# Antibody design against a GajA/Old nuclease AAA domain

The target was the Endonuclease GajA/Old nuclease/RecF-like AAA domain-containing protein from Microcystis aeruginosa.

Target sequence: MKIVSIKIKNYRMFKNIHIRDIPPFCVIIGANGTGKSTLFDIFGFLRDALKNNIRQALQIRGGYREIITRGQEQENIEIELQFPMKILDTERLVTYQIIIGQNNNRPVIKREILRYKRGEHGKPFHFLDFQLGQ

Starting Fv, with heavy (HC) and light (LC) chains each numbered sequentially: VH: QVQLQESGPGLVKPSETLSLTCTVSGYSISGFYIWNWIRQPFGKGLEWMGYIGLAGRTAFNPSLKNRVTISRDTSKNQFSLKLSSVTAADTAVYYCARFDIRTGMDYWGQGTTVTVSS VL: DIQMTQSPSSLSASVGDRVTITCRASQDISDYLNWYQQKPGKAPKLLIYYADNLQSGVPSRFSGSGSGTDYTFTISSLQPEDIATYFCQQFRPTPWTFGGGTKLEIK

In silico complex, binder last:
Amino acid sequence: MKIVSIKIKNYRMFKNIHIRDIPPFCVIIGANGTGKSTLFDIFGFLRDALKNNIRQALQIRGGYREIITRGQEQENIEIELQFPMKILDTERLVTYQIIIGQNNNRPVIKREILRYKRGEHGKPFHFLDFQLGQ
Amino acid sequence: QVQLQESGPGLVKPSETLSLTCTVSGYSISGFYIWNWIRQPFGKGLEWMGYIGLAGRTAFNPSLKNRVTISRDTSKNQFSLKLSSVTAADTAVYYCARFDIRTGMDYWGQGTTVTVSS
Amino acid sequence: DIQMTQSPSSLSASVGDRVTITCRASQDISDYLNWYQQKPGKAPKLLIYYADNLQSGVPSRFSGSGSGTDYTFTISSLQPEDIATYFCQQFRPTPWTFGGGTKLEIK
């Protein structure tokens, strides 16, 4: 799987970032405190969430309040990945999005979307579309 | 090659909880696949019961009225179904299946028959 | 919930016949529809995905067509081994739903 775009909202120091057009090989360079260690932690978080669950992934990192961006404690953590995948003999851009919040002071997935467009002008198809409270 | 196999008791008493496990070989259940439970009462059609998704998030058929729990154990490469408060209407063949976003439910288990009887 | 109305519920045809089975969705499902074959005592097998794409290893006599709410499954020349029950299945919104099935017999 080759990731070509990452959007992150409210994860540690990342209030709202979008890294796009990521090449197949990429070197991340910067001084300490510029966000590169946070970027690697986000991939570790997703791996841990997929391997276990989001509650455990948050808990080993000090909990939701430790991870959510300072000043955004009432907001949600949002992570979006885009990657190419061959679907119907055509390489399509697939989007995975996860929105994490709290319900009664417990971390929950508020939204999880896996989607792609079936053509240049078609509406996206949501293979997985979960929203809490609906 | 990918294989799915259902296991669990074939006989469950009314009001008890039906518990089944699907063991997956050939692929990891931690990935961009969606893992499903489907049942088929004798002589009837297929009913989607629910799935467990990428981050372990579940979705269930509302017709099952919150009686369904689906969970996974990634260290054993298994996912499981619990159906509470069963009645004779829950007698069926139970299938597990993988959903691949490129195609559909491309791999199914062989099915396991569960009878709910006194 | 999207209801899938499949017709006919049973069908008897001769070897070599063209067989047509239809599914109608209660709402637009935008080609997010698959067709499965189920032989007695066996799990369903995927034949057609995304309305009209043939799964690997499935004979070319099987095909699908349609769009929106109306979908058609066709066997161009029925063979004895095609005796089975056929199901459509939509996967656009949850709950994912199957058609009621079409039991196909040789006459």
């Amino acid at each position: 799987m080759k990731i070509v775009s990452i959007k992150i909202k409210n994860y540690r120091m990342f209030k709202n970032i979008h890294i796009r057009d990521i090449p197949p090989f990429c070197v991340i360079i910067g001084a300490n405190g510029t966000g590169k260690s946070t970027l690697f932690d986000i991939f570790g978080f997703l791996r841990d969430a997929l391997k276990n669950n989001i509650r455990q992934a948050l808990q080993i990192r000090g909990g939701y309040r430790e991870i959510i961006t300072r000043g955004q404690e009432q907001e949600n953590i949002e992570i979006e990945l885009q990657f190419p995948m061959k679907i119907l003999d055509t390489e399509r851009l697939v989007t995975y999005q996860i929105i994490i919040g709290q319900n009664n002071n417990r971390p929950v997935i508020k939204r999880e979307i896996l989607r792609y467009k079936r053509g240049e002008h078609g509406k996206p198809f949501h293979f997985l579309d979960f929203q809490l409270g609906q | 090659q990918v294989q799915l196999q259902e296991s669990g008791p074939g006989l469950v008493k009314p009001s008890e909880t039906l518990s089944l496990t699907c063991t997956v070989s050939g692929y990891s259940i931690s990935g961009f696949y969606i893992w499903n439970w489907i049942r088929q009462p004798f002589g009837k059609g297929l009913e989607w019961m629910g799935y467990i998704g990428l981050a372990g998030r579940t979705a269930f058929n509302p017709s099952l009225k919150n009686r369904v729990t689906i969970s996974r154990d990634t260290s054993k490469n298994q996912f499981s179904l619990k159906l509470s408060s069963v009645t004779a209407a829950d007698t069926a063949v139970y299938y597990c299946a993988r959903f691949d976003i490129r195609t559909g439910m491309d791999y199914w288990g062989q099915g396991t028959t569960v009878t709910v009887s006194s | 919930d999207i209801q899938m109305t499949q017709s006919p519920s049973s069908l008897s045809a001769s070897v070599g016949d063209r067989v047509t089975i239809t599914c109608r969705a209660s709402q637009d499902i935008s080609d997010y529809l698959n067709w499965y074959q189920q032989k007695p005592g066996k799990a369903p097998k995927l034949l057609i995905y995304y309305a009209d794409n043939l799964q690997s290893g499935v004979p070319s006599r099987f095909s699908g067509s349609g769009s929106g709410t109306d979908y058609t499954f066709t066997i161009s020349s029925l063979q004895p081994e095609d005796i089975a029950t056929y199901f459509c299945q939509q996967f656009r919104p949850t709950p994912w739903t199957f058609g009621g099935g079409t039991k196909l017999e040789i006459k």

All structures and binding effects here are model predictions, not experimental findings.

## The aromatic contacts and CDR-H2

Round 1 combined HC I101S with LC S30Q, Y32M and F91L, and computed binding fell sharply. HC Ile101 had packed against target Met85, Leu114 and Phe127, while LC Tyr32 and Phe91 covered target Phe125. The variant had no reliable pose, perhaps because so much hydrophobic surface was altered at once.

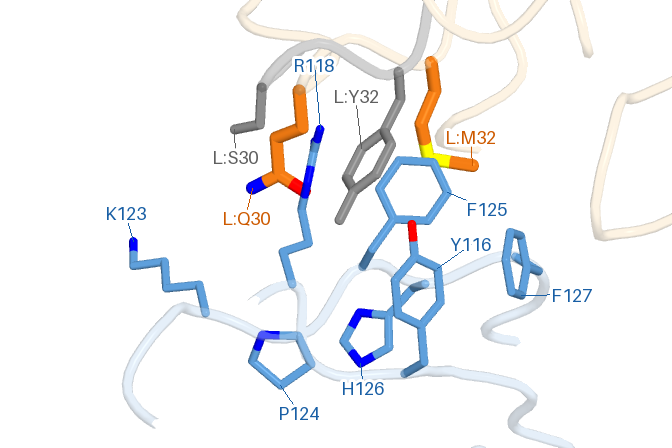
LC Y32M and S30Q near target Arg118 and Phe125, with old side chains gray, new ones orange and target residues blue. Each close-up shows one of several predicted models, with close polar atoms joined by dashes; the text goes by what most predictions agree on, which may be fewer bonds.

In round 2, HC Y51N, L54E and R57T with LC Y50F were predicted to impair binding severely. HC Tyr51 and Leu54 had rested on target Leu128, Tyr96 and Leu114, an unlikely home for polar replacements. LC Y50F also removed the hydroxyl available to bond with target Tyr116. With no dependable pose, these costs could not be separated.

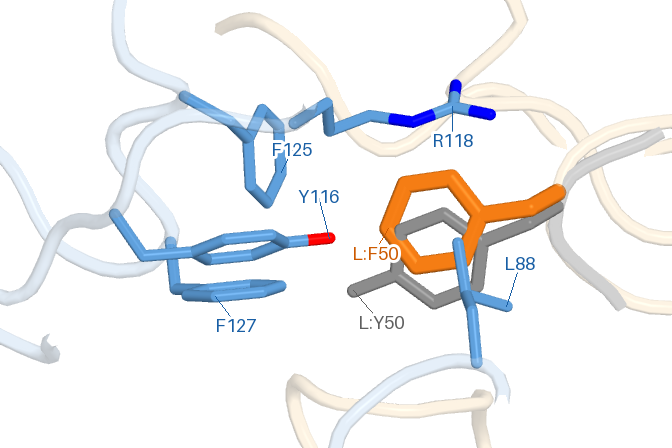
LC Y50F, overlaid on the earlier pose, near target Leu88 and Tyr116.

Round 3 tried HC R57W, F99L and R102Y with LC Y50V, and computed binding again went far down. The rings of HC Phe99 and LC Tyr50 had lain against target Phe127 and Leu88, respectively. Smaller side chains may have left gaps, though the complex was too uncertain to tell.

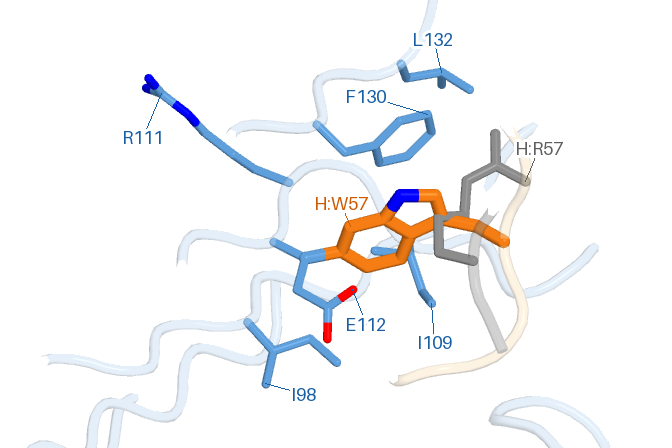
HC R57W near target Ile109 and Phe130.

HC L54W with LC Y32R, N53D and F91Y, in round 4, brought another large predicted loss and no settled pose. LC Tyr32 had packed against target Arg118, so an arginine there might have been repelled. LC N53D put a charge where the binder had touched target Leu88.

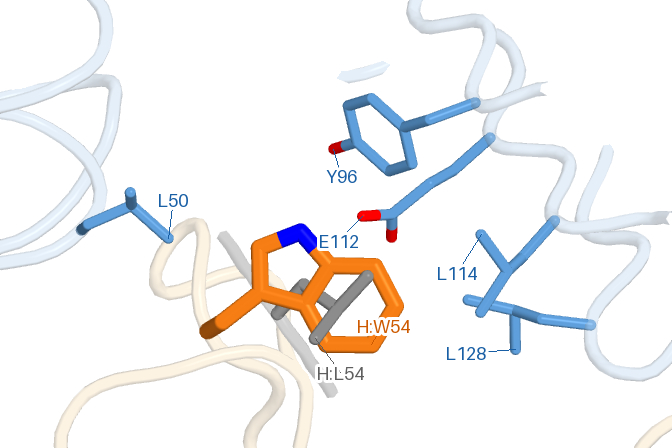
HC L54W near target Tyr96 and Leu114.

## The heavy-chain loops against the target strands

Round 5 introduced HC I34V, R57Q, A59K and R102Q, which together were predicted to improve binding. HC Val34 kept target Phe127 and added Leu128, while HC Gln57 preserved the packing on target Ile109 and Phe130. HC Lys59 bonded to the backbone of target Asp129, where alanine had made no steady contact. HC Gln102 stayed on target Met85 and added a hydrogen bond to the Lys86 backbone.

Elsewhere, HC Ile101 reached target Tyr116 and LC Trp96 reached target Phe127. No single mutation could be credited, and all four were carried forward in the current lead.

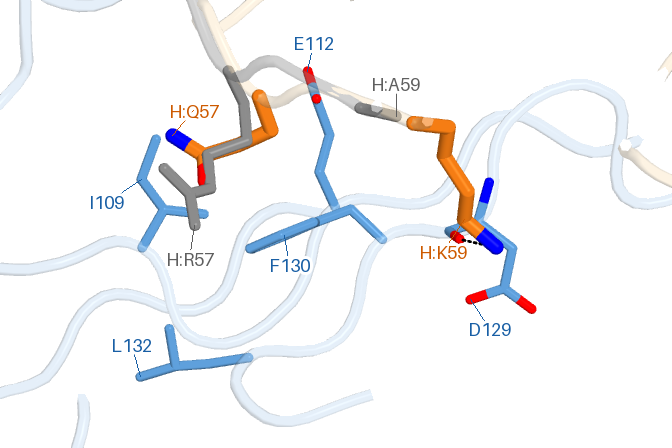
HC R57Q and A59K near target Ile109, Asp129 and Phe130.

Computed binding dropped steeply in round 6, with HC K59R and Q102Y plus LC N53L and W96N. The set replaced both residues that had just gained backbone hydrogen bonds and removed the LC Trp96 ring from target Phe127. Any of these changes might have mattered, as the variant could not be placed reliably.

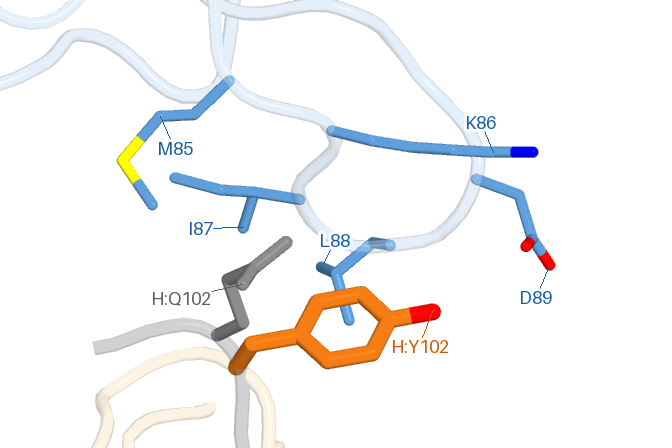
HC Q102Y, overlaid on the earlier pose, near target Met85 and Lys86.

Round 7 made one mutation, HC G53S, and computed binding rose greatly. Glycine had made no steady contact, whereas serine hydrogen-bonded to target Glu112 and packed against Leu128. A small hydroxyl-bearing side chain apparently suited this spot between a carboxylate and a hydrophobic residue.

HC Phe32 also gained target Tyr96, HC Ile101 gained target Val94, and LC Tyr32 formed a hydrogen bond to target Arg118. The HC Lys59 bond was lost, suggesting that it was dispensable. This variant became the current lead.

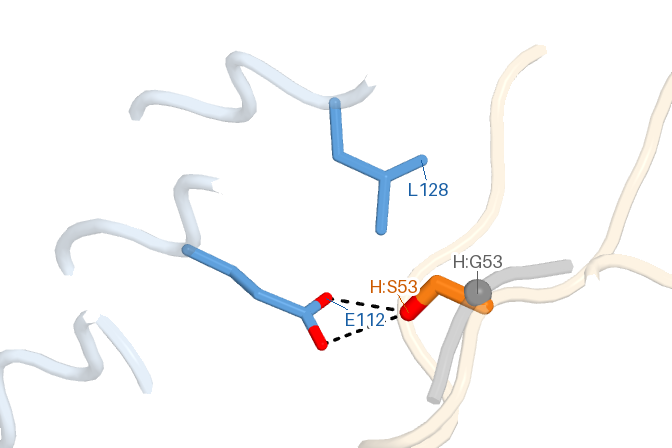
HC G53S beside target Glu112 and Leu128.

## The hydrophobic center

In round 8, HC L54F and I101F with LC Y32M and F91H were predicted to impair binding heavily. LC Y32M gave up the ring and hydroxyl that engaged target Arg118, and LC F91H put a more polar ring where the binder met target Phe125 and Phe127. Both were plausible costs, but no credible pose emerged to confirm them.

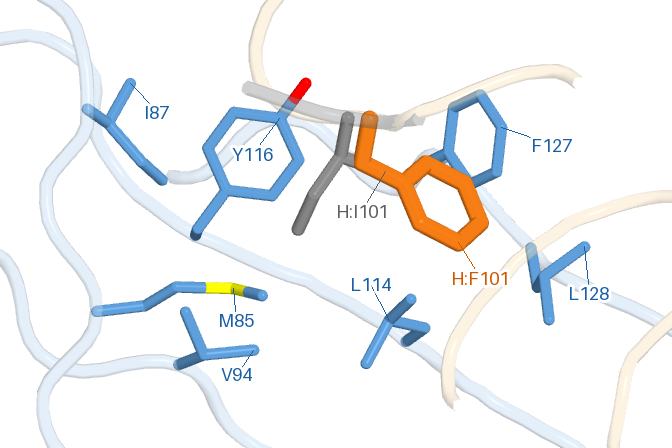
HC I101F, overlaid on the earlier pose, near target Met85, Leu114 and Phe127.

Round 9 joined HC Q57R, I101F and G104D to LC W96L, and computed binding went far down. LC Trp96 had packed on target Phe127, and leucine offered less surface. HC Gly104 had no steady target contact, but aspartate might have disturbed CDR-H3. The binding mode was unresolved.

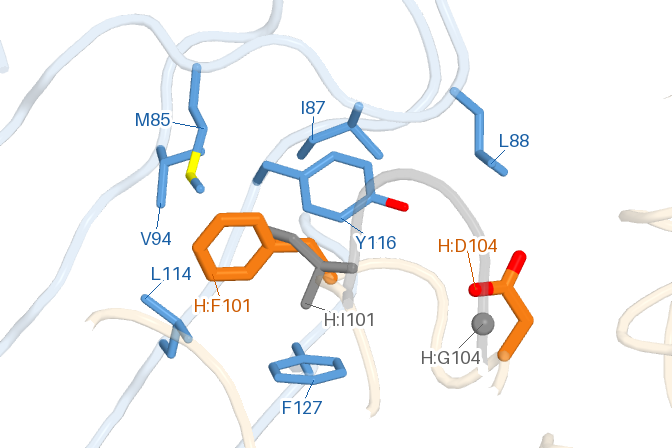
HC I101F and G104D near target Met85, Tyr116 and Phe127.

A severe predicted loss also followed HC F32R and F99W with LC Y32W and N53D in round 10, again without a trustworthy pose. HC Phe32 had covered target Met1, Phe83 and Tyr96, a patch probably ill suited to a charge. The tryptophans may have crowded sites that the smaller rings already filled.

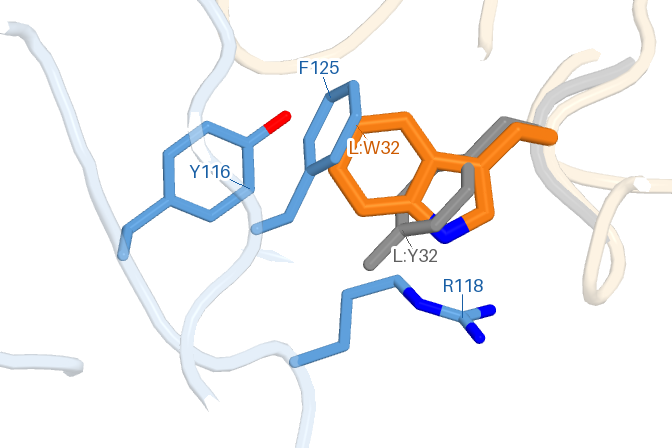
LC Y32W, overlaid on the earlier pose, near target Arg118 and Phe125.

## Around Glu112, Arg118 and Leu88

HC A55S, alone in round 11, was predicted to impair binding. Serine kept alanine's backbone hydrogen bond to target Glu112 and added another through its side chain. However, HC Ile101 lost target Val94, and LC Tyr32 lost its hydrogen bond to target Arg118. The local gain seemingly came with a shift that cost more elsewhere.

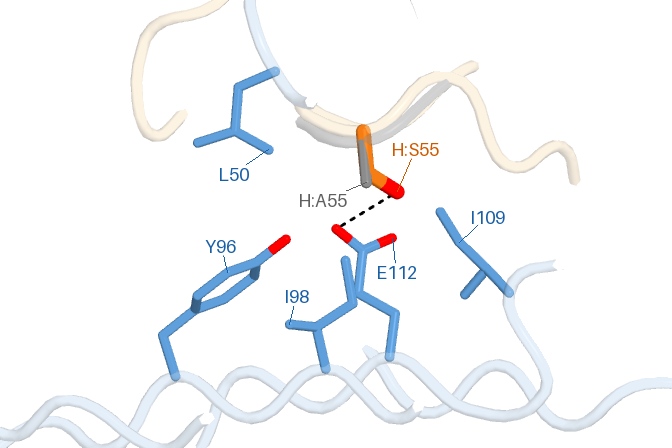
HC A55S near target Glu112 and Tyr96.

Round 12 combined HC Q57R, K59A and I101F with LC S30D and left computed binding about level. HC Phe101 kept isoleucine's packing partners and added a backbone hydrogen bond to target Tyr116. HC Arg57 added contact with target Glu112, LC Asp30 formed a salt bridge with target Arg118, and HC K59A gave up only a glancing contact.

The contacts did not explain the lack of gain, and the current lead stayed. Still, HC Q57R and I101F were tolerated here, which pointed toward HC G104D or LC W96L as the trouble in round 9.

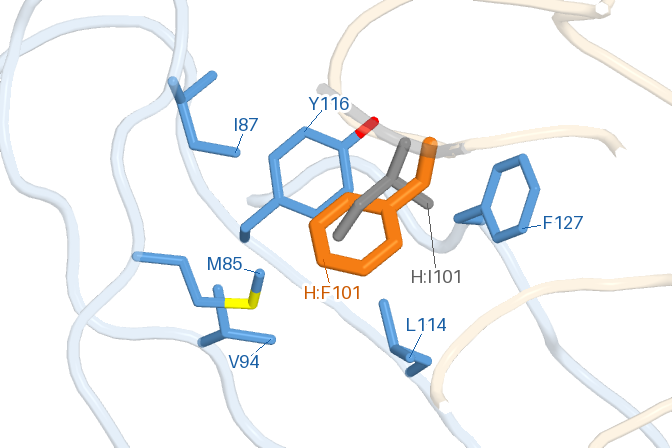
HC I101F among target Met85, Val94, Leu114, Tyr116 and Phe127.

With LC Y49F in round 13, predicted binding was essentially unchanged. Either ring at this framework position packed on target Leu88, so the hydroxyl appeared unnecessary. The current lead kept its tyrosine.

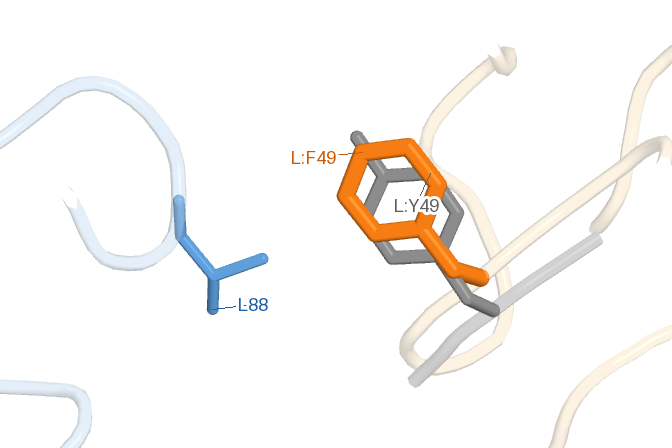
LC Y49F beside target Leu88.

Round 14 tested HC S53N with LC S30F, D31N and Y32F, and computed binding plunged. The LC mutations removed the charge of Asp31 and the hydroxyl of Tyr32, both of which had engaged target Arg118. Asparagine may also have been too large for the HC Ser53 site. No firm pose distinguished these explanations.

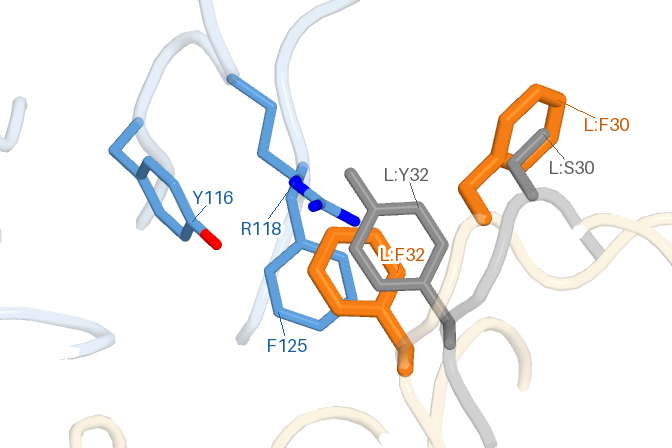
LC Y32F and S30F near target Arg118 and Phe125.

In round 15, HC F32Y, L54E and F99S with LC Y49I were predicted to impair binding greatly. HC Leu54 had packed on target Tyr96 and HC Phe99 on target Phe127. Polar replacements probably suited neither site, although the pose was again uncertain.

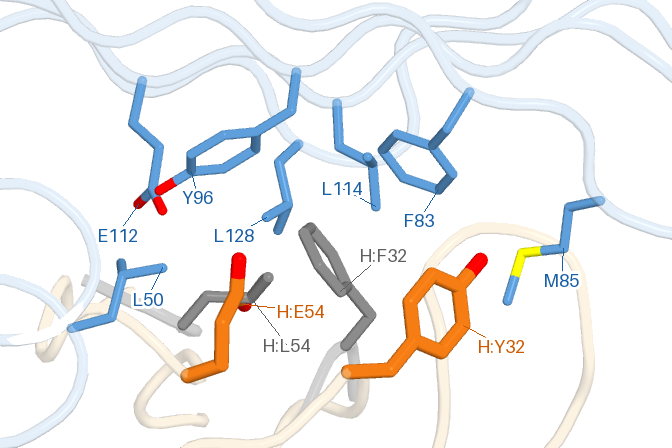
HC F32Y and L54E, overlaid on the earlier pose, near target Phe83, Tyr96 and Glu112.

## What the target wants from a binder

The best design came from round 7 and carried HC I34V, G53S, R57Q, A59K and R102Q. Its interface was confidently modelled, and its predicted binding was far better than at the start.

Final sequence: VH: QVQLQESGPGLVKPSETLSLTCTVSGYSISGFYVWNWIRQPFGKGLEWMGYISLAGQTKFNPSLKNRVTISRDTSKNQFSLKLSSVTAADTAVYYCARFDIQTGMDYWGQGTTVTVSS VL: DIQMTQSPSSLSASVGDRVTITCRASQDISDYLNWYQQKPGKAPKLLIYYADNLQSGVPSRFSGSGSGTDYTFTISSLQPEDIATYFCQQFRPTPWTFGGGTKLEIK

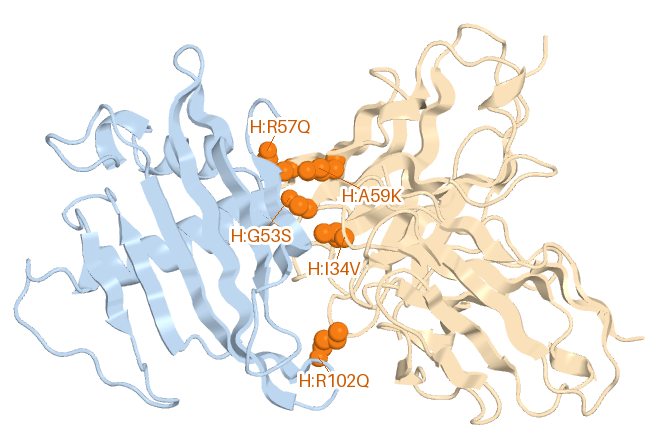
The final complex, with the target pale blue, the binder pale orange and side chains differing from the start as orange spheres.

The predictions favored hydrophobic cover across the target's strands. HC Val34, Phe99 and Ile101, with LC Phe91 and Trp96, surrounded target Phe127. HC Phe32 and Leu54 covered target Tyr96, while LC position 49 accepted tyrosine or phenylalanine against target Leu88.

Among polar contacts, the clearest preference was serine at HC 53, facing target Glu112, beside alanine at HC 55. The best design also held target Arg118 with LC Asp31 and Tyr32, target Tyr116 with LC Tyr50, and the target Lys86 backbone with HC Gln102.

The predictions argued against serine at HC 55, and against sets of mutations that stripped central rings, put charges on hydrophobic patches or removed the partners of target Arg118. Those sets left individual blame uncertain. An added hydrogen bond was not enough by itself: it was favored when the rest of the interface tightened with it.